Shaping a minibinder against RsfS

Our starting design is a helical minibinder of 89 residues, modelled with its first two helices and their connecting loop lying against the bacterial ribosomal silencing factor RsfS. Everything here is in silico: the structures are computed, and the binding outcomes are predictions rather than measurements.

The target sequence: MKNVKNTLNSKHMLSTISNLLSEHHAINITTIDVKQTTSFTDFMLICEGTSQRHIEALVDELIKSPLITVRNKSQNKCKDDLWMVVDCLDVVVHIMHKDARHHYQLEKLWEPI

The starting binder: SEERERYAEELLEEMLENGIKDPYIVYHIAMSFVELAGVSKPPAIQKAIERLYREYSNSGDGDSKEYLEAAMEELEKNNGVKFDFSAVQ

Computed backbone of the complex, before any changes:
Amino acid sequence: MKNVKNTLNSKHMLSTISNLLSEHHAINITTIDVKQTTSFTDFMLICEGTSQRHIEALVDELIKSPLITVRNKSQNKCKDDLWMVVDCLDVVVHIMHKDARHHYQLEKLWEPI
Amino acid sequence: SEERERYAEELLEEMLENGIKDPYIVYHIAMSFVELAGVSKPPAIQKAIERLYREYSNSGDGDSKEYLEAAMEELEKNNGVKFDFSAVQ
């Protein structure tokens, strides 16, 4: 299947996902435009949940939304660092507890240094 | 850049040492590293994914194994990464 990237649609999807996460109290939502650096997605979204339960609830909200297409999501089998990923095609969402986010500093992979 | 490659490699190794074994997290970090760094043969990423694949194959976790197989296909197709599973069998 060919991946047809539409910049207007991916930015609209980013806004939809960001708003949904914010409505359910995700913390420190950061988005990174990766269209010029990767081919598998347009945006990376990184945010925080306050607990394992909150992180799972945020994932469930993304999956339940009729406005969001989810290709793949984290399994429940490895929860030790409280980190889940949801692949929404044009947006890849990382939902992390603040301790994991500060420890791994995932954003540094895409920072211009 | 070489600095980012090294950081991504250390990140993945530290994730696995700390017990972050979710194949979807590992896959997306590995994919990001390979594409961002432009490395066609990232040995640390290959070893990390092969280690997880052996672990899930031995435990009988078919869903996690299937996710890793898809990740490996994408890495081979898009970036030329080669995996050696002879030690699993």

On the binder's first helix, Y7, L11 and M15 cover a patch formed by the target's W83, Y104 and L109. The binder's I20, in the loop, also rests on W83 and Y104. Its second helix runs across the target's strand residues V85, D87 and V92 and on toward T37 through F40. Each round mutates the best binder so far, which we'll call the working design.

We begin with D22M, M31E and S32D. When they are introduced, predicted binding declines, and we keep the starting design. These positions originally touch the target's S74 and Q75, F40, and W110, respectively. The mutant has no reliable pose, so we can only infer that new negative charges may sit poorly beside the two aromatic rings.

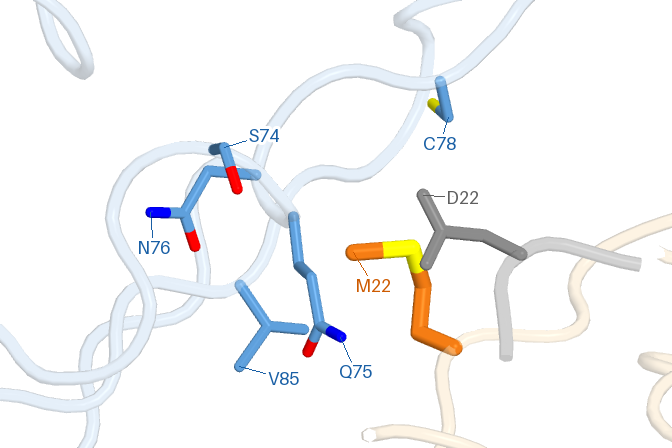
D22M near the target's S74, Q75 and N76, with the old side chain gray, the new one orange and target residues blue. Dashes in these pictures mark polar contacts in a single prediction; the discussion ignores those that don't recur across predictions.

Next come M15Q, I20A and D22L. As far as predicted binding goes, the set is detrimental, and we drop it. The binder's M15 and I20 both lie against the target's W83 and Y104, so making one polar and shrinking the other could weaken that hydrophobic cover. The model cannot place this mutant with confidence, and D22L may contribute too.

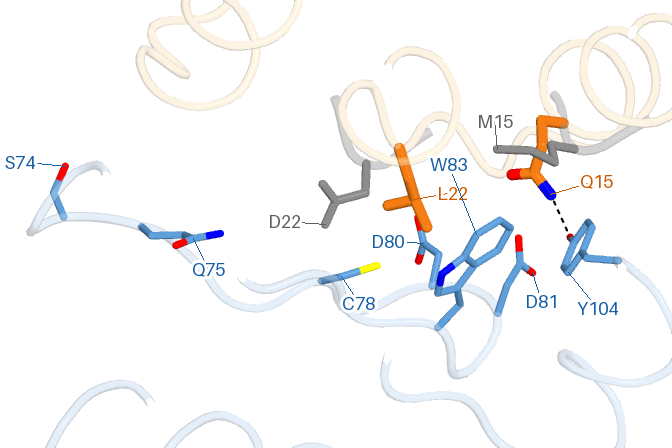
D22L and M15Q with the target's S74, Q75, W83 and Y104.

With the starting design still the baseline, Y24E raises predicted affinity and gives us a new working design. Like the tyrosine, the glutamate touches the target's N72, K73 and S74, and it adds V85, which the binder's H28 gives up. It also brings a negative charge close to the target's D87, so the contacts don't readily explain the gain.

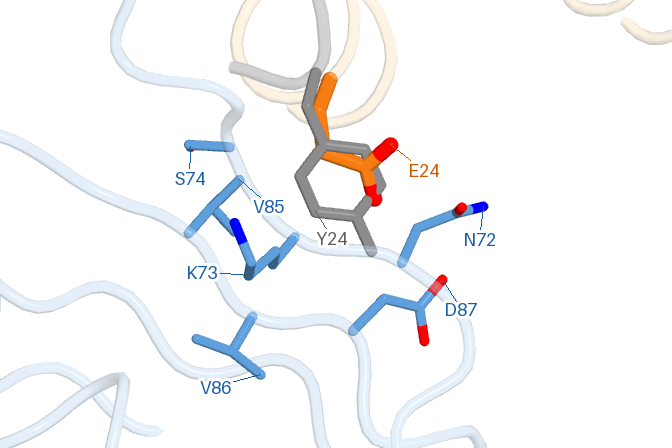
Y24E beside the target's N72, K73, S74, V85 and D87.

With R4Q, N18A and L36I in place, the binder is predicted to bind far worse, and we discard them. In the working design, R4 hydrogen-bonds to the target's backbone at L109 and E111, N18 bonds to Y104, and L36 nestles against T37, L109 and W110. Alanine cannot make that side-chain bond, but without a trustworthy pose we can't apportion the damage.

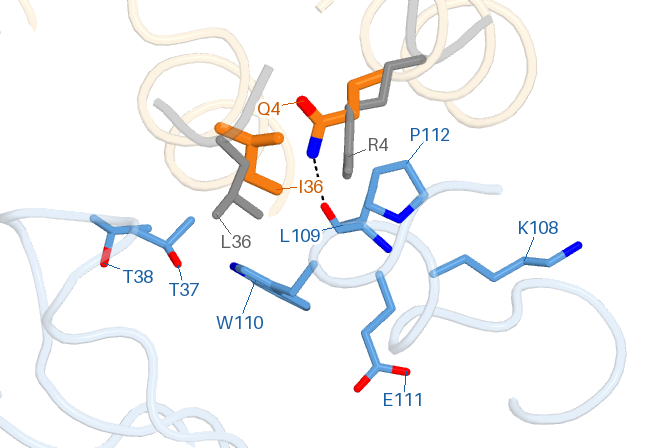
L36I and R4Q near the target's T37, L109, W110 and E111.

Relative to the working design, E35D seems to leave predicted complex formation about the same, so E35 stays. The shorter acid keeps its contact with the target's T38 and its hydrogen bond to the backbone of S39, but loses the bond to that serine's side chain. Meanwhile, the binder's H28 regains V85. That second bond appears dispensable here.

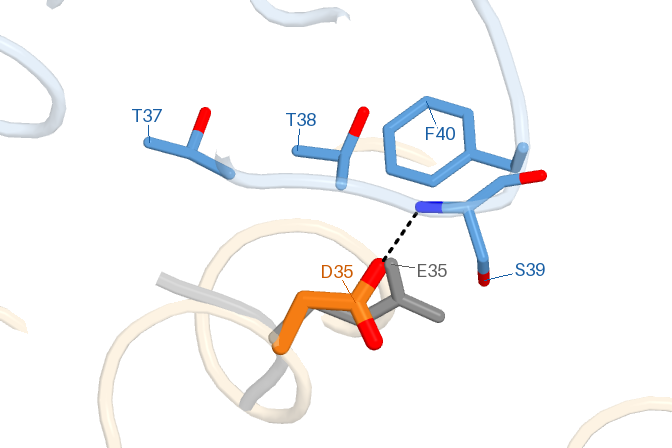
E35D beside the target's T38, S39 and F40.

I'd call H28Y a predicted winner for binding, and it joins the working design. Histidine touches the target's D87 and V92 and hydrogen-bonds to D87. Tyrosine does all that and also reaches F40 and V85. A larger ring with a polar tip plausibly suits this hydrophobic surface with an acid at its edge. Elsewhere, the binder's D61 gains a salt bridge to the target's K79, while D22 and E24 shed some contacts.

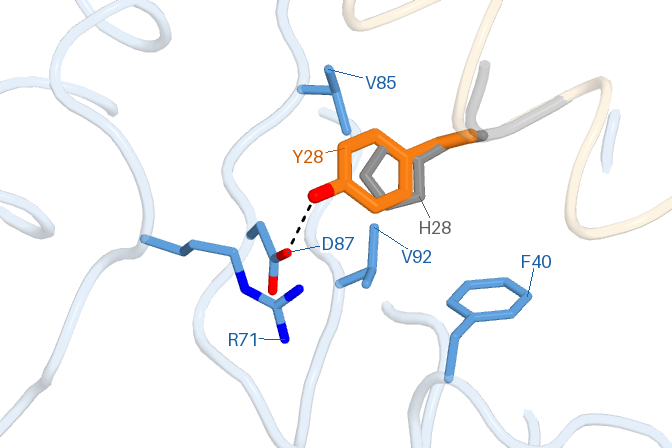
H28Y among the target's F40, V85, D87 and V92.

When L11I, E35L and D63S go in together, predicted binding falls sharply, and we leave them behind. The binder's L11 lies on the target's Y104, E35 hydrogen-bonds to S39, and D63 has no consistent partner. Leucine at 35 cannot supply even the bond that aspartate kept. That is one possible cause, though no dependable pose emerges to check it.

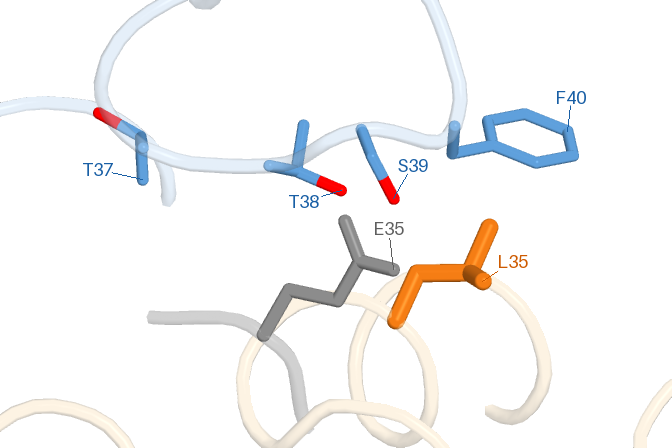
E35L near the target's T38, S39 and F40.

For predicted binding, the combination of E3S, E24R and Y56W is detrimental, and the working design stands. Position 3 loses its light touch on the target's I113, position 24 only grazes the target with either charge, and position 56 has no steady contact. Elsewhere, the binder's I25 gains the target's V85, but I29 leaves W83 and F33 leaves L109. Those hydrophobic losses may matter more than the mutated sites' own contacts.

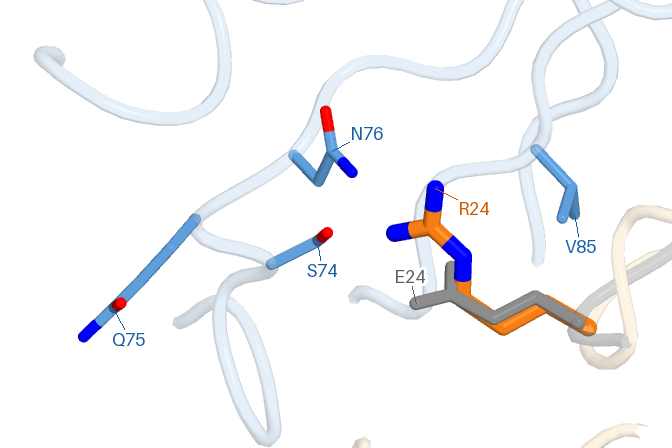
E24R near the target's S74, Q75, N76 and V85.

Against that same baseline, Y7K, D22N and I25P raise predicted affinity, and all three carry forward. Lysine gives up the tyrosine's backbone hydrogen bonds to the target's Y104 and Q105 and merely brushes L109. But where D22 just grazed the target's K79, asparagine hydrogen-bonds with K79, D80 and W83. Proline keeps the isoleucine's contact with W83 and adds M84 and V85. A better seat for the binder's loop and the start of its second helix may outweigh the losses, though no single mutation can claim the credit.

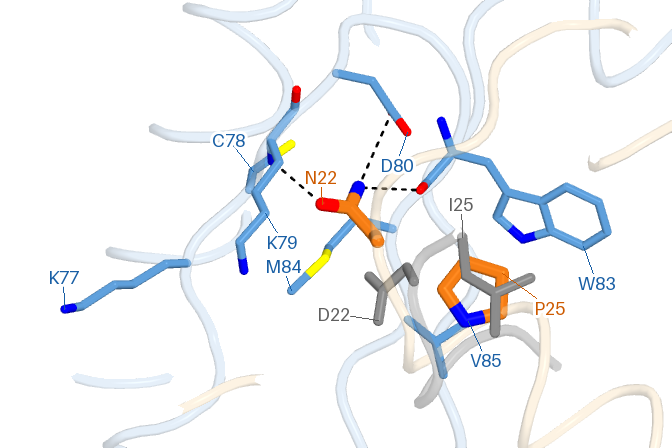
D22N and I25P by the target's K79, D80, W83, M84 and V85.

With M15F, I29V and V39K in place, the binder is expected to bind worse, so we set them aside. Phenylalanine still touches the target's W83 and Y104, but position 15 loses a backbone hydrogen bond to Y104, and the binder's I20 shifts from W83 to Y104. Valine keeps position 29 on W83, and position 39 has no steady partner before or after. The rigid ring may fit less comfortably than flexible methionine.

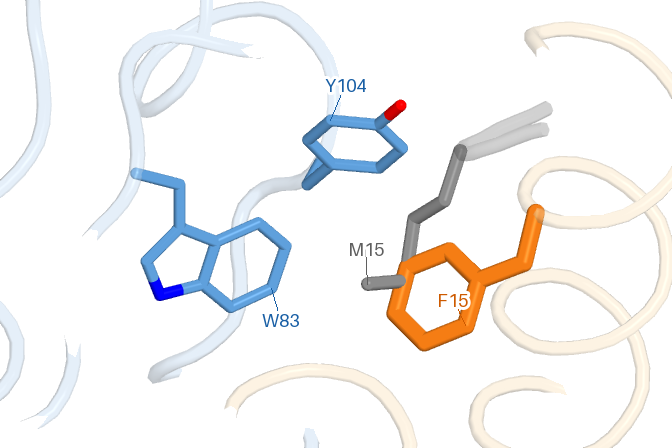
M15F against the target's W83 and Y104.

Relative to the working design, K21F seems to strongly disfavor complex formation in the model, and we keep lysine. It lies against the target's K79 and D80, with its backbone hydrogen-bonded to D80. The mutant yields no convincing pose, but a bulky aromatic plausibly suits this charged loop poorly.

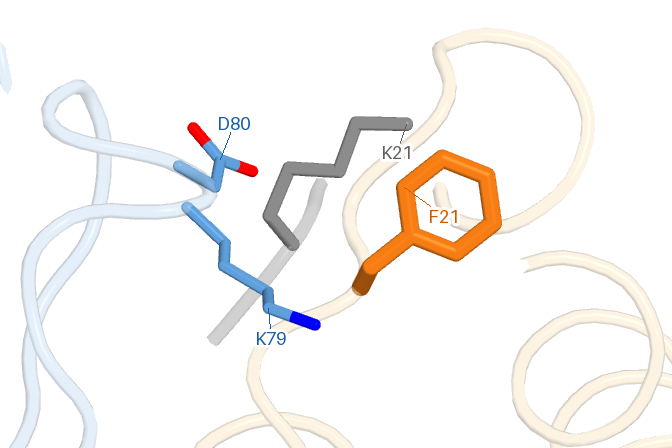
K21F near the target's K79 and D80.

I'd call M15F with S32T and D63Y a heavy loser for predicted binding, and none is kept. Position 15 again stays on the target's W83 and Y104 while losing its backbone bond, and the binder's N18 loses its bond to Y104 too. Threonine touches the target's W110 as serine did, and position 63 remains marginal. Disturbance around Y104 is a suspect, but these modest changes don't fully explain so large a drop.

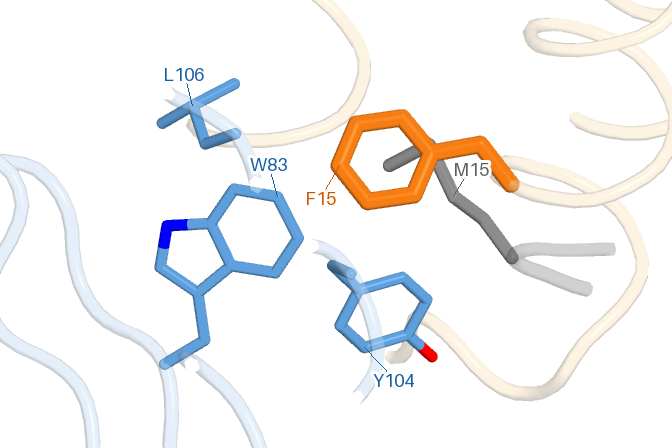
M15F with the target's W83, Y104 and L106, the old binder laid onto the new pose.

When K7R, Y28Q and D61Y are introduced, predicted binding declines steeply, and the working design is unchanged. Arginine improves on lysine's faint contact, lying on the target's L109 and bonding to the backbone of K108. Glutamine, however, loses the tyrosine's hold on F40 and D87, keeping V85 and V92 and adding H94. Position 61 forfeits its salt bridge to the target's K79, and the binder's K21 and N22 let go of that lysine too. Either site could account for the fall.

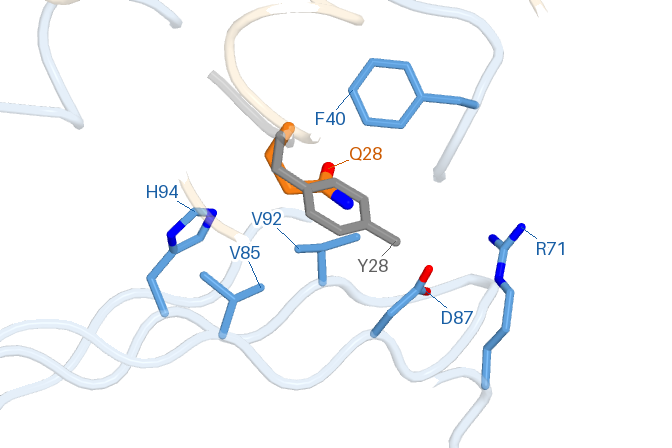
Y28Q among the target's F40, V85, D87, V92 and H94.

As far as predicted binding goes, I20E is severely detrimental, so isoleucine stays. It rests on the target's L82 and W83, whereas glutamate loses both contacts and sits near the negative D81. The binder's E14 also loses its hydrogen bond to the target's H103. Trading hydrophobic contact for charge repulsion is the likely explanation.

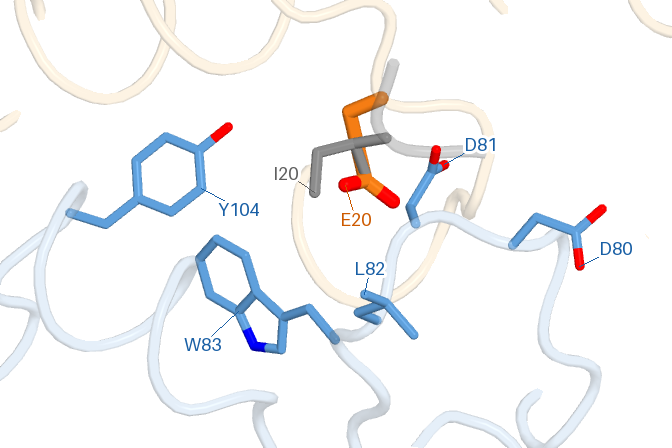
I20E near the target's D81, L82 and W83.

Compared with the working design, R4H, K7R and N22A raise predicted affinity, and we adopt them. Histidine trades a hydrogen bond to the target's E111 backbone for contact with I113. The new R7 takes up that bond, adds one to the K108 backbone, and settles on L109. Alanine surrenders the asparagine's network, making just a backbone bond to the target's D81, so that network is evidently not essential. The binder's I29, E35 and L36 also regain contacts with the target's L106, S39 and T37, suggesting a better-seated second helix.

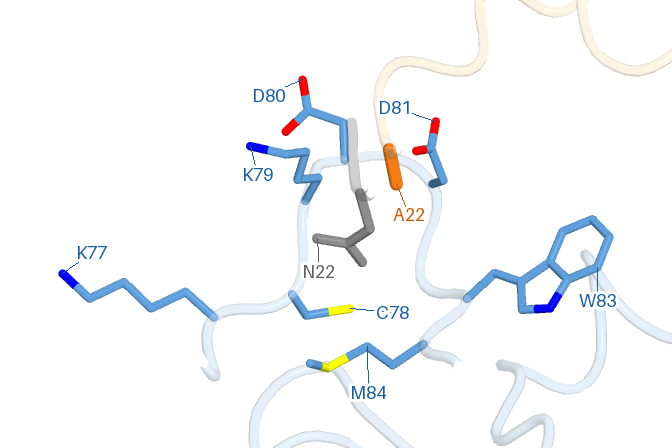
N22A beside the target's K79, D80, D81 and W83.

With H4R, M15F and A22N in place, the binder is predicted to bind far worse, and we reject the set. Beforehand, H4 touches the target's I113, M15 covers W83 and Y104, and A22 bonds to D81. The mutant has no reliable pose. Two mutations restore residues from earlier working designs, which casts suspicion on M15F, although it is never tested alone.

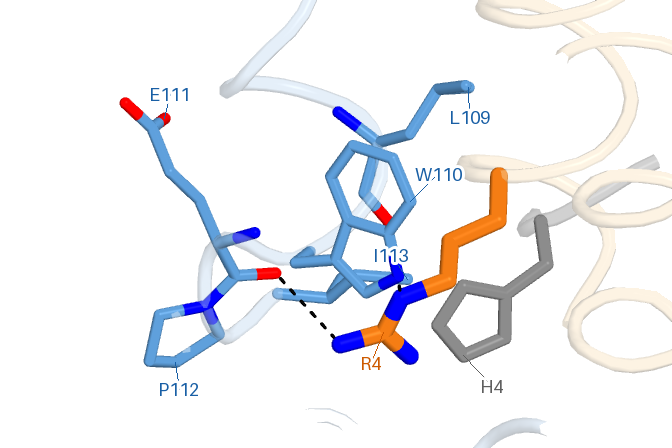
H4R near the target's E111, P112 and I113.

The best design overall therefore differs from the start by R4H, Y7R, D22A, Y24E, I25P and H28Y. It has a confidently modelled interface and is predicted to bind far better.

Its sequence: SEEHERRAEELLEEMLENGIKAPEPVYYIAMSFVELAGVSKPPAIQKAIERLYREYSNSGDGDSKEYLEAAMEELEKNNGVKFDFSAVQ

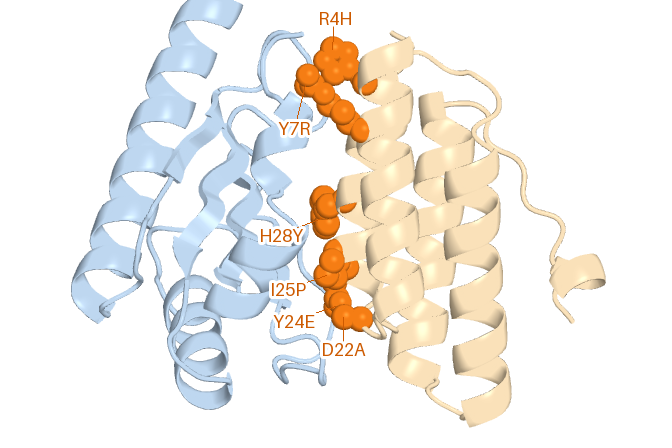
The final complex, with the target pale blue, the binder pale orange and the side chains that differ from the start as orange spheres.

So what does RsfS want? The predictions favor hydrophobic cover over its W83 and Y104, supplied by the binder's L11, M15, I20, P25 and I29, with E14 and N18 hydrogen-bonding to its H103 and Y104. They favor tyrosine at binder position 28, spanning the target's F40, V85 and V92 while bonding to D87. Glutamate beats tyrosine at binder position 24, and either acid serves at 35, facing the target's S39. The best model also uses the binder's R7 to reach the target's backbone, L36 to cover L109 and W110, and D61 to pair with K79.

The clearest things to avoid, by these predictions, are an acid at binder position 20 and phenylalanine at 21. Phenylalanine at 15 and the loss of hydrogen bonding at 35 also look unfavorable, though that evidence comes only from combined mutations.